# Side-chain choices in a nanobody against a DUF559 protein

The target was a DUF559 domain-containing protein from Alphaproteobacteria, possibly represented here by a single domain.

Target sequence: MDAKPRTRARAKALRQDMSLPEVLLWRELRGDRLEGLRFRRQHPFGLYVLDFYCDPVRLAVEVDGAMHYVEDRPERDAARDAFLVQAGIRTLRLPARVVLKDMATALDTILAVVREHSAGCSPLGELSPLRGD

Starting nanobody sequence: ELQLVESGGGLVQAGGSLTVSCAASGFTFAYGPMGWSRQAPGKERELVAAIISGGTTYYADTVKGRFTISRDNAKNTLYLQMNSLKPEDTAMYYCAKLSLMRSRDATYWGQGTQVTVSG

Here is the predicted structure of the unmutated complex.
Amino acid sequence: MDAKPRTRARAKALRQDMSLPEVLLWRELRGDRLEGLRFRRQHPFGLYVLDFYCDPVRLAVEVDGAMHYVEDRPERDAARDAFLVQAGIRTLRLPARVVLKDMATALDTILAVVREHSAGCSPLGELSPLRGD
Amino acid sequence: ELQLVESGGGLVQAGGSLTVSCAASGFTFAYGPMGWSRQAPGKERELVAAIISGGTTYYADTVKGRFTISRDNAKNTLYLQMNSLKPEDTAMYYCAKLSLMRSRDATYWGQGTQVTVSG
């Protein structure tokens, strides 16, 4: 789904002014560094700008507490999530503190979600889900 | 500093149950994938159960339906409930913070706790 012109302009501006946790995570994701996954930063989609988006696995990774300066509003997040689910996009939210203080855990969490999304394979190779759904 | 300390191992009769625990510190426990591995004498270490940040659990076929992995994020503690134990489950059981990245050291392990199942 293509973004509107205003959303595209906003995404361009956000790429020039990323928060510290976003900058640090992008350094790990750019150039397909995370196991060849192609992430885009500040990706415009519909009415929203996604922090990081990997189209082949349709995964948005959001750094929580870095991009949303407005008070935490579960209803607003729910509307964004519902829109993305309808578009077939899964969202993973990582707290900014995990990205800032424990990057290894942040990257392993992303990889687990990516591999869970793959064709019924265990993200851990030799293991299977208990109920295989 | 990352620490994993296993406990709760012991001797148990075949058919019995046992819970092993792992106290974890030095990382953001609630978010990373974790698991339990075991190593019997003369065999390679085998990952038998894992849990990821969304709560999804995974098991080796040899333990599926008998073992249950869980974690308590308030206590930073990982559990493995083992039921219907068999002599072939005898092994040193290791708590693991799993690394899914090929370019880093693989998995960080604790010191292990011995589980012995007698017939």

The site centred on a target helix where Leu107, Leu111 and Ala112 lay among the acidic Asp108 and Glu116. The binder's CDR3 lay against this helix, CDR1 reached target Pro95 and Val98, and CDR2 and the framework met the target loop carrying Leu124 and Leu127. Numbering runs sequentially along each chain, without an antibody scheme.

None of these binders was made or assayed; structures and outcomes alike were computed. Each step altered the running best, initially the starting nanobody.

## 1. Ser99 to Glu and Arg102 to Gly

The predicted outcome of Ser99 to Glu with Arg102 to Gly was a loss of binding. In CDR3, Ser99 had grazed target Asp108 and Arg102 had grazed target Glu35. The variant could not be placed reliably. Adding an acid and removing a base near these carboxylates may have been unfavourable, though neither substitution was isolated.

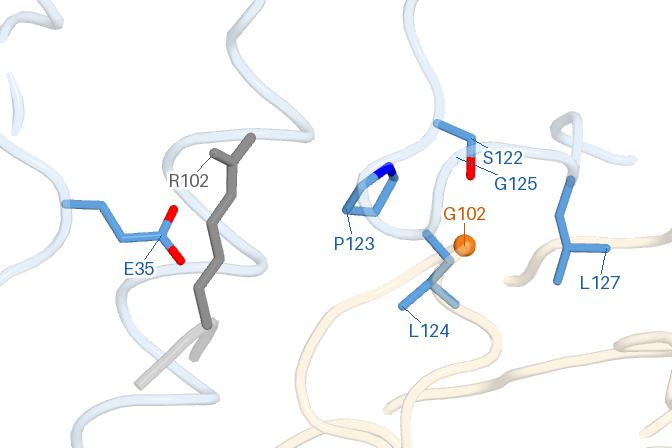
Arg102 to Gly, overlaid on the earlier pose with target Glu35 and Leu124, showing the old side chain in gray, the new residue in orange and the target in blue. Only one of the repeated predictions is pictured each time, with dashes for its possible hydrogen bonds; a bond that most other predictions lack is treated as absent in the text.

## 2. Thr56 to Tyr

Judged against the running best, the Thr56 to Tyr variant's modelled hold on the target was looser. This CDR2 threonine had hydrogen-bonded to target Glu116, and no dependable pose emerged with tyrosine. Tyrosine also has a hydroxyl, but probably carried it too far out to preserve that bond.

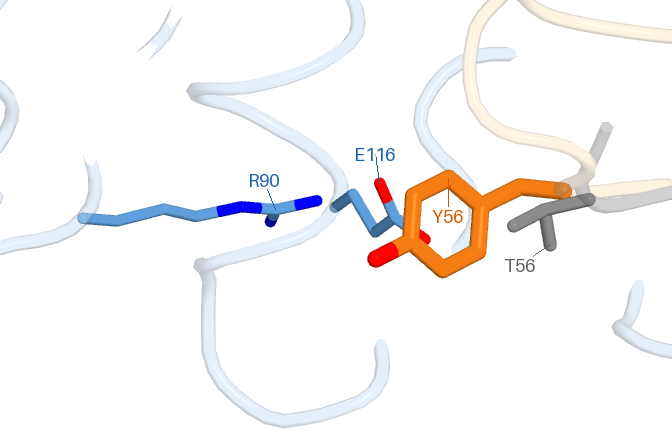
Thr56 to Tyr, overlaid on the earlier pose beside target Arg90 and Glu116.

## 3. Asp105 to Gly

The Asp105 to Gly mutant was expected to bind far more avidly, and became the running best. Neither residue at this CDR3 position touched the target consistently. Elsewhere, binder Ser99 gained a hydrogen bond to target Asp108, while binder Pro33 and Leu100 settled against target Ala112 and Arg115, respectively. The benefit therefore seemed indirect: glycine may have let the loop seat better, or removed a charge unsuited to an acidic site.

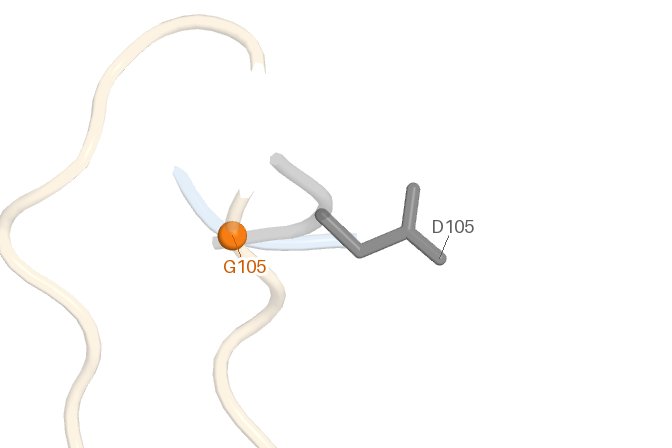
Asp105 to Gly, with the old binder overlaid on the new pose and no target residue near enough to draw.

## 4. Met101 to Leu

Met101 to Leu rendered the binder less potent in the prediction. In CDR3, methionine had rested against target Leu34, Ala104, Leu107 and Leu111. Leucine kept the helix contacts and added packing and a backbone hydrogen bond with target Asp108, but lost Leu34. Binder Thr28 also stopped packing against target Asp102. Methionine's longer, unbranched chain apparently spanned this hydrophobic patch better.

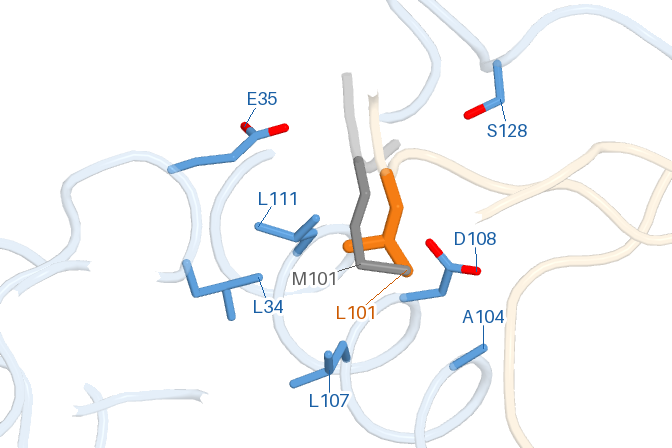
Met101 to Leu among target Leu34, Ala104, Leu107, Asp108 and Leu111.

## 5. Phe27 to Ile and Tyr31 to Met

If Phe27 to Ile and Tyr31 to Met were made together, binding would be expected to suffer severely. In CDR1, Phe27 had only brushed target Asp102 and Thr105, whereas Tyr31 had lain against target Pro95 and Val98. The variant's position was uncertain. Aromatic rings pack well against proline, so losing tyrosine was a plausible cause, but phenylalanine may also have supported the loop.

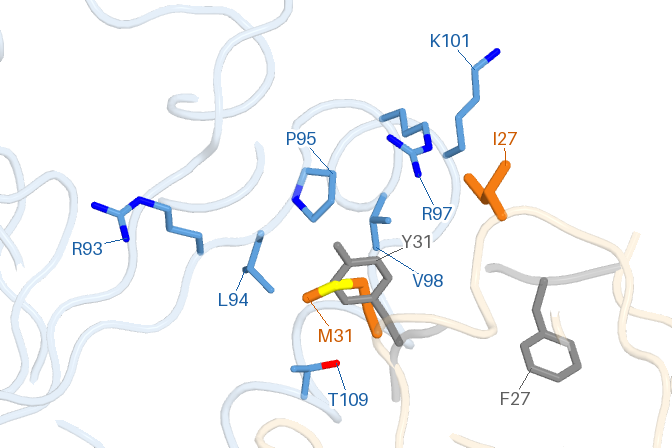
Tyr31 to Met and Phe27 to Ile, with target Pro95, Val98 and Thr109.

## 6. Gly32 to Glu and Leu100 to Tyr

With Gly32 to Glu and Leu100 to Tyr, predicted affinity sank far below the running best. The backbone of CDR1 Gly32 had hydrogen-bonded to target Thr109. CDR3 Leu100 had nestled among target Leu111, Ala112, Arg115 and Leu124, its backbone bonding to Asp108 and Arg115. No convincing complex emerged. Glutamate may have crowded the helix, or tyrosine may have pushed a hydroxyl into a largely nonpolar pocket.

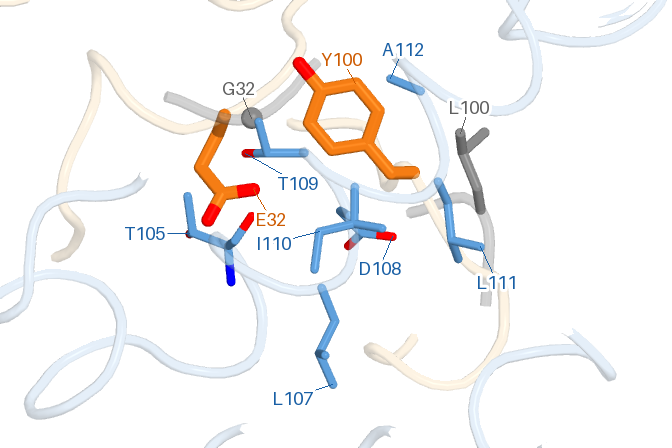
Leu100 to Tyr and Gly32 to Glu, overlaid on the earlier pose with target Asp108, Thr109, Leu111 and Ala112.

## 7. Leu98 to Asp

The computed outcome of Leu98 to Asp was a large loss of binding. This CDR3 leucine had made only glancing contact with target Asp108 and Leu124, yet the variant had no reliable pose. A carboxylate between an acid and a hydrophobic side chain would probably suit neither, and leucine may also have helped shape the loop.

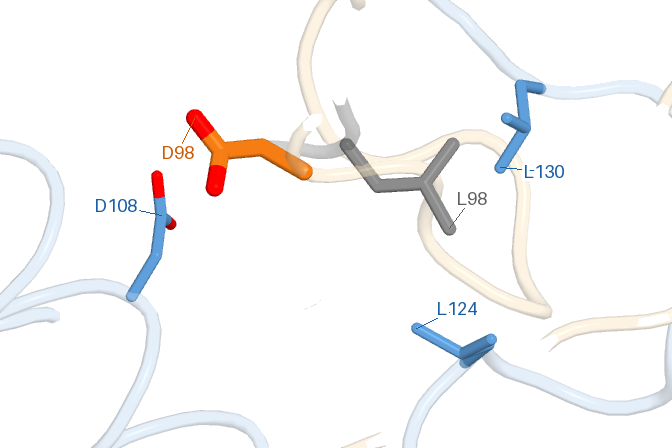
Leu98 to Asp, overlaid on the earlier pose near target Asp108, Leu124 and Leu130.

## 8. Arg104 to Tyr

Against the running best, the Arg104 to Tyr variant's predicted hold was much looser. The CDR3 arginine had formed a salt bridge with target Glu28, and the tyrosine variant could not be positioned with confidence. A neutral ring cannot replace that charge pairing, which likely contributed to the loss.

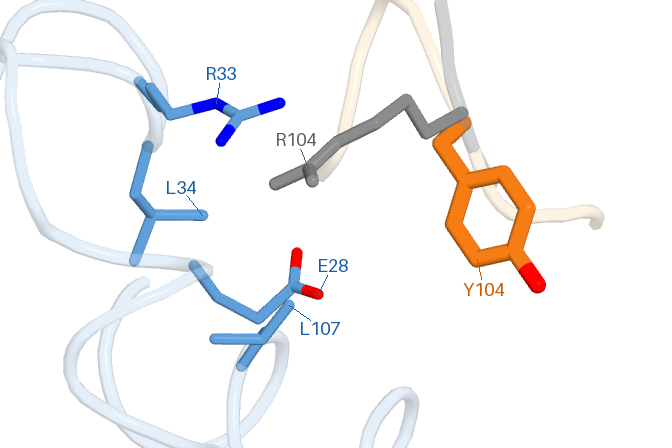
Arg104 to Tyr beside target Glu28, Arg33, Leu34 and Leu107.

## 9. Gly54 to Ser

The Gly54 to Ser mutant was predicted to bind more avidly, and became the running best, retaining Gly105. Glycine at this CDR2 position had made no lasting contact, whereas serine hydrogen-bonded to target Glu116. Binder Tyr58 also gained packing against target Leu127. A small hydroxyl side chain seemed able to reach the carboxylate without crowding it.

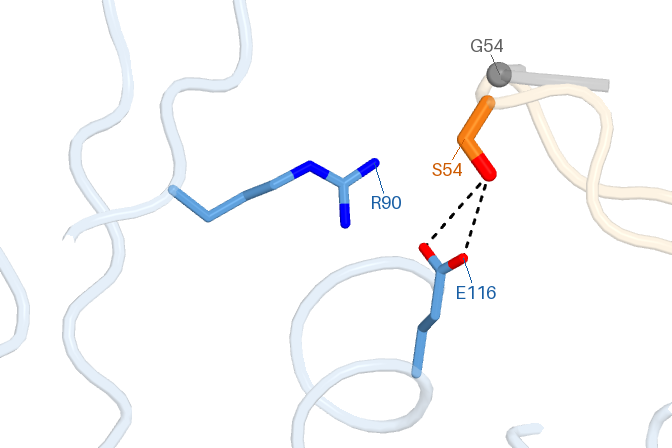
Gly54 to Ser beside target Arg90 and Glu116.

## 10. Leu100 to Phe

Leu100 to Phe left the binder's predicted potency about the same, so leucine stayed. Phenylalanine kept the packing against target Leu111, Ala112, Arg115 and Pro123 and the backbone bond to Asp108, but traded Leu124 for Leu127 and lost the backbone bond to Arg115. Target Leu127 also gained contact with binder Leu98 while losing binder Tyr58. The pocket apparently accepted a larger hydrophobic group without rewarding it.

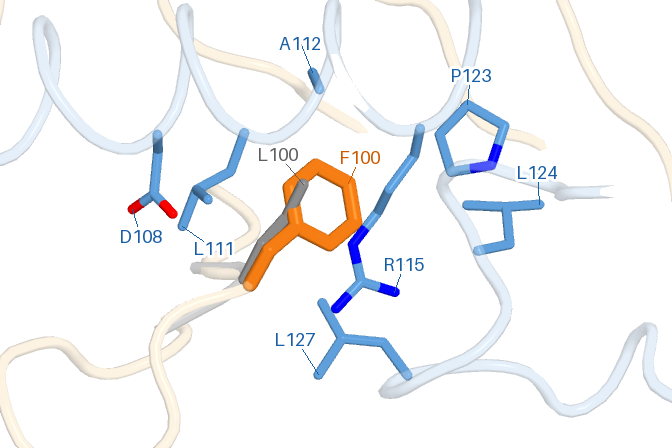
Leu100 to Phe among target Leu111, Ala112, Arg115, Pro123, Leu124 and Leu127.

## 11. Tyr31 to Asn and Ser99 to Met

If Tyr31 to Asn and Ser99 to Met were made, binding would be badly compromised, according to the prediction. Tyr31 had covered target Pro95 and Val98 and bonded through its backbone to Thr109; asparagine made no persistent contact. Ser99 had hydrogen-bonded to target Asp108, but methionine lay against target Asp17, Met18 and Ser19, with a backbone bond to Leu20. These contacts belonged to a different pose, suggesting that the lost ring, the added bulk or both had disrupted the original fit.

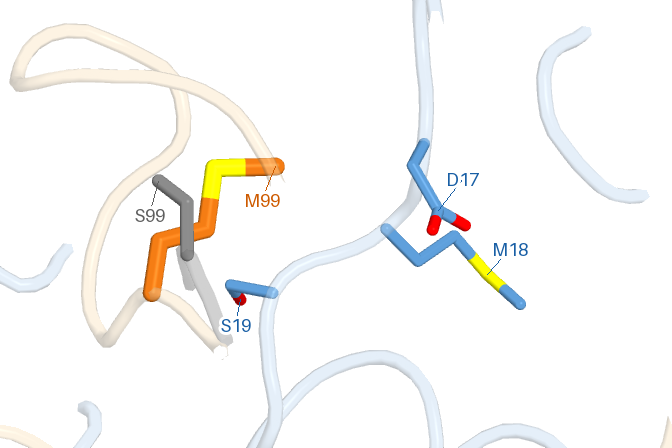
Ser99 to Met near target Asp17, Met18 and Ser19, with the old binder overlaid on the new pose.

## 12. Leu100 to Lys

The Leu100 to Lys variant's computed affinity fell far below the running best. Leucine had sat between target Leu111, Ala112 and Arg115 on the helix and Pro123 and Leu124 on the loop. Lysine yielded no trustworthy pose. Since phenylalanine had been tolerated, the likelier problem was charge rather than size, with an ammonium group entering a hydrophobic pocket beside an arginine.

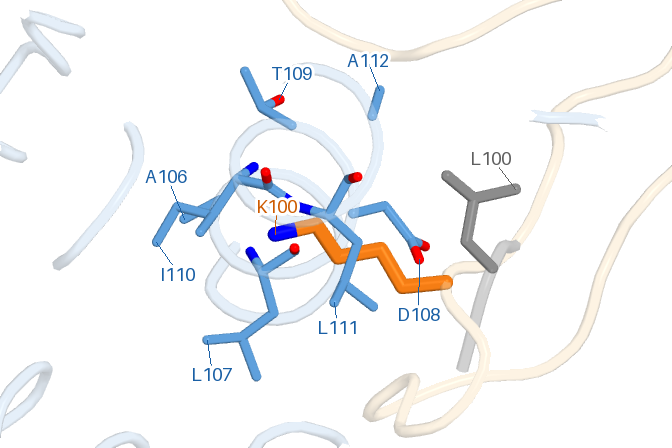
Leu100 to Lys, overlaid on the earlier pose with target Leu107, Asp108, Leu111 and Ala112.

## 13. Gly32 to Ala and Ser99 to Thr

The predicted outcome of Gly32 to Ala with Ser99 to Thr was a gain in binding, and both entered the running best. Alanine, like glycine, only skimmed target Thr105 and Thr109, and threonine kept serine's hydrogen bond to target Asp108. Binder Met101 lost contact with target Ala104. The contacts did not explain the gain; either added methyl group might have steadied its loop.

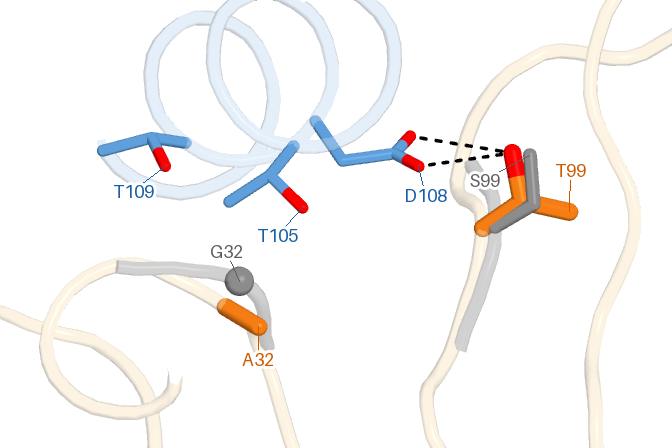
Ser99 to Thr and Gly32 to Ala beside target Thr105, Asp108 and Thr109.

## 14. Tyr58 to Met

The Tyr58 to Met variant's modelled hold was neither clearly firmer nor looser, so tyrosine stayed. The CDR2 ring had lain along target Ser122, Pro123, Leu127, Ser128 and Pro129, whereas methionine touched Leu124 and Leu127. Hydrophobic contact with these leucines may have compensated for the narrower coverage.

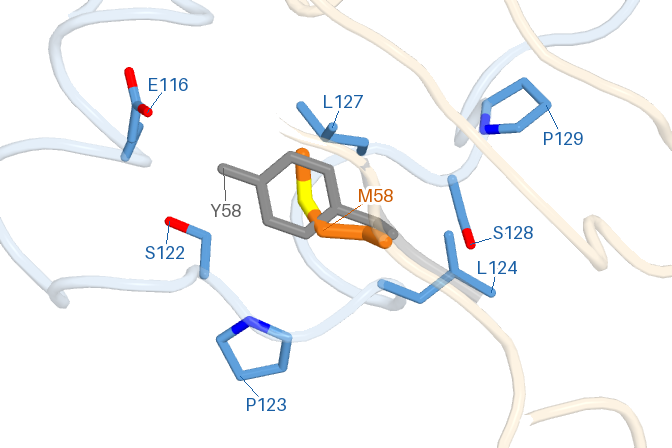
Tyr58 to Met with target Pro123, Leu124, Leu127 and Pro129.

## 15. Met101 to Pro

The Met101 to Pro mutant was expected to bind far less avidly than the running best. Methionine had bridged target Leu34, Leu107 and Leu111, and proline left the binding arrangement unresolved. Proline was probably too short to span the patch, and its ring may also have distorted the CDR3 backbone.

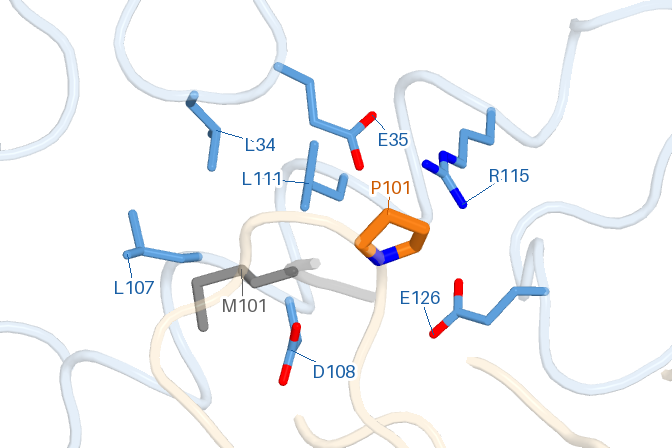
Met101 to Pro with target Leu34, Leu107, Asp108 and Leu111.

## 16. Leu98 to Tyr and Arg102 to Asp

Leu98 to Tyr with Arg102 to Asp rendered the binder far less potent in the prediction. Leu98 had leaned on target Leu124, while Arg102 had engaged target Glu35 through packing, a backbone hydrogen bond and a salt bridge. No credible pose was found. Charge reversal probably repelled Glu35, and tyrosine may have been too bulky, but their effects could not be separated.

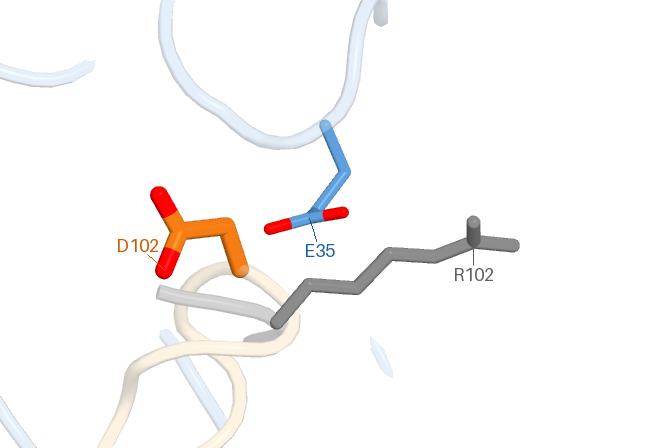
Arg102 to Asp, overlaid on the earlier pose beside target Glu35.

## The best design and what the target favoured

The best design came from step 13 and carried Gly32 to Ala, Gly54 to Ser, Ser99 to Thr and Asp105 to Gly. It was predicted to bind far better than the start, with a confidently modelled interface.

Final sequence: ELQLVESGGGLVQAGGSLTVSCAASGFTFAYAPMGWSRQAPGKERELVAAIISSGTTYYADTVKGRFTISRDNAKNTLYLQMNSLKPEDTAMYYCAKLTLMRSRGATYWGQGTQVTVSG

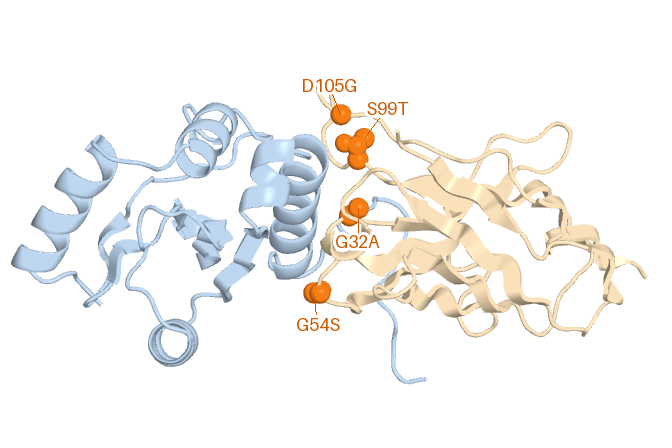
The whole final complex, with the target pale blue, the binder pale orange and side chains that differ from the start as orange spheres.

The predictions favoured a hydrophobic centre in CDR3: Leu98 against target Leu124, leucine or phenylalanine at binder position 100 between helix and loop, and Met101 reaching target Leu34, Leu107 and Leu111. On the flanks, they supported keeping binder Tyr31 against target Pro95 and Val98, although it was never changed alone, and accepted tyrosine or methionine at binder position 58.

Around that centre, they favoured partners for the target's acids. Binder Arg102 and Arg104 paired with target Glu35 and Glu28, while small hydroxyl side chains at binder positions 54 and 56 met Glu116, and another at 99 met Asp108. Glycine was strongly preferred to aspartate at binder position 105 despite making no steady contact, and Ala32 and Thr99 were favoured as a pair.

The predictions argued against aspartate at binder position 98, lysine at 100, leucine or proline at 101, and tyrosine at 56 or 104. Every variant that added an acid or removed an arginine was predicted to bind worse, although several also carried a second substitution.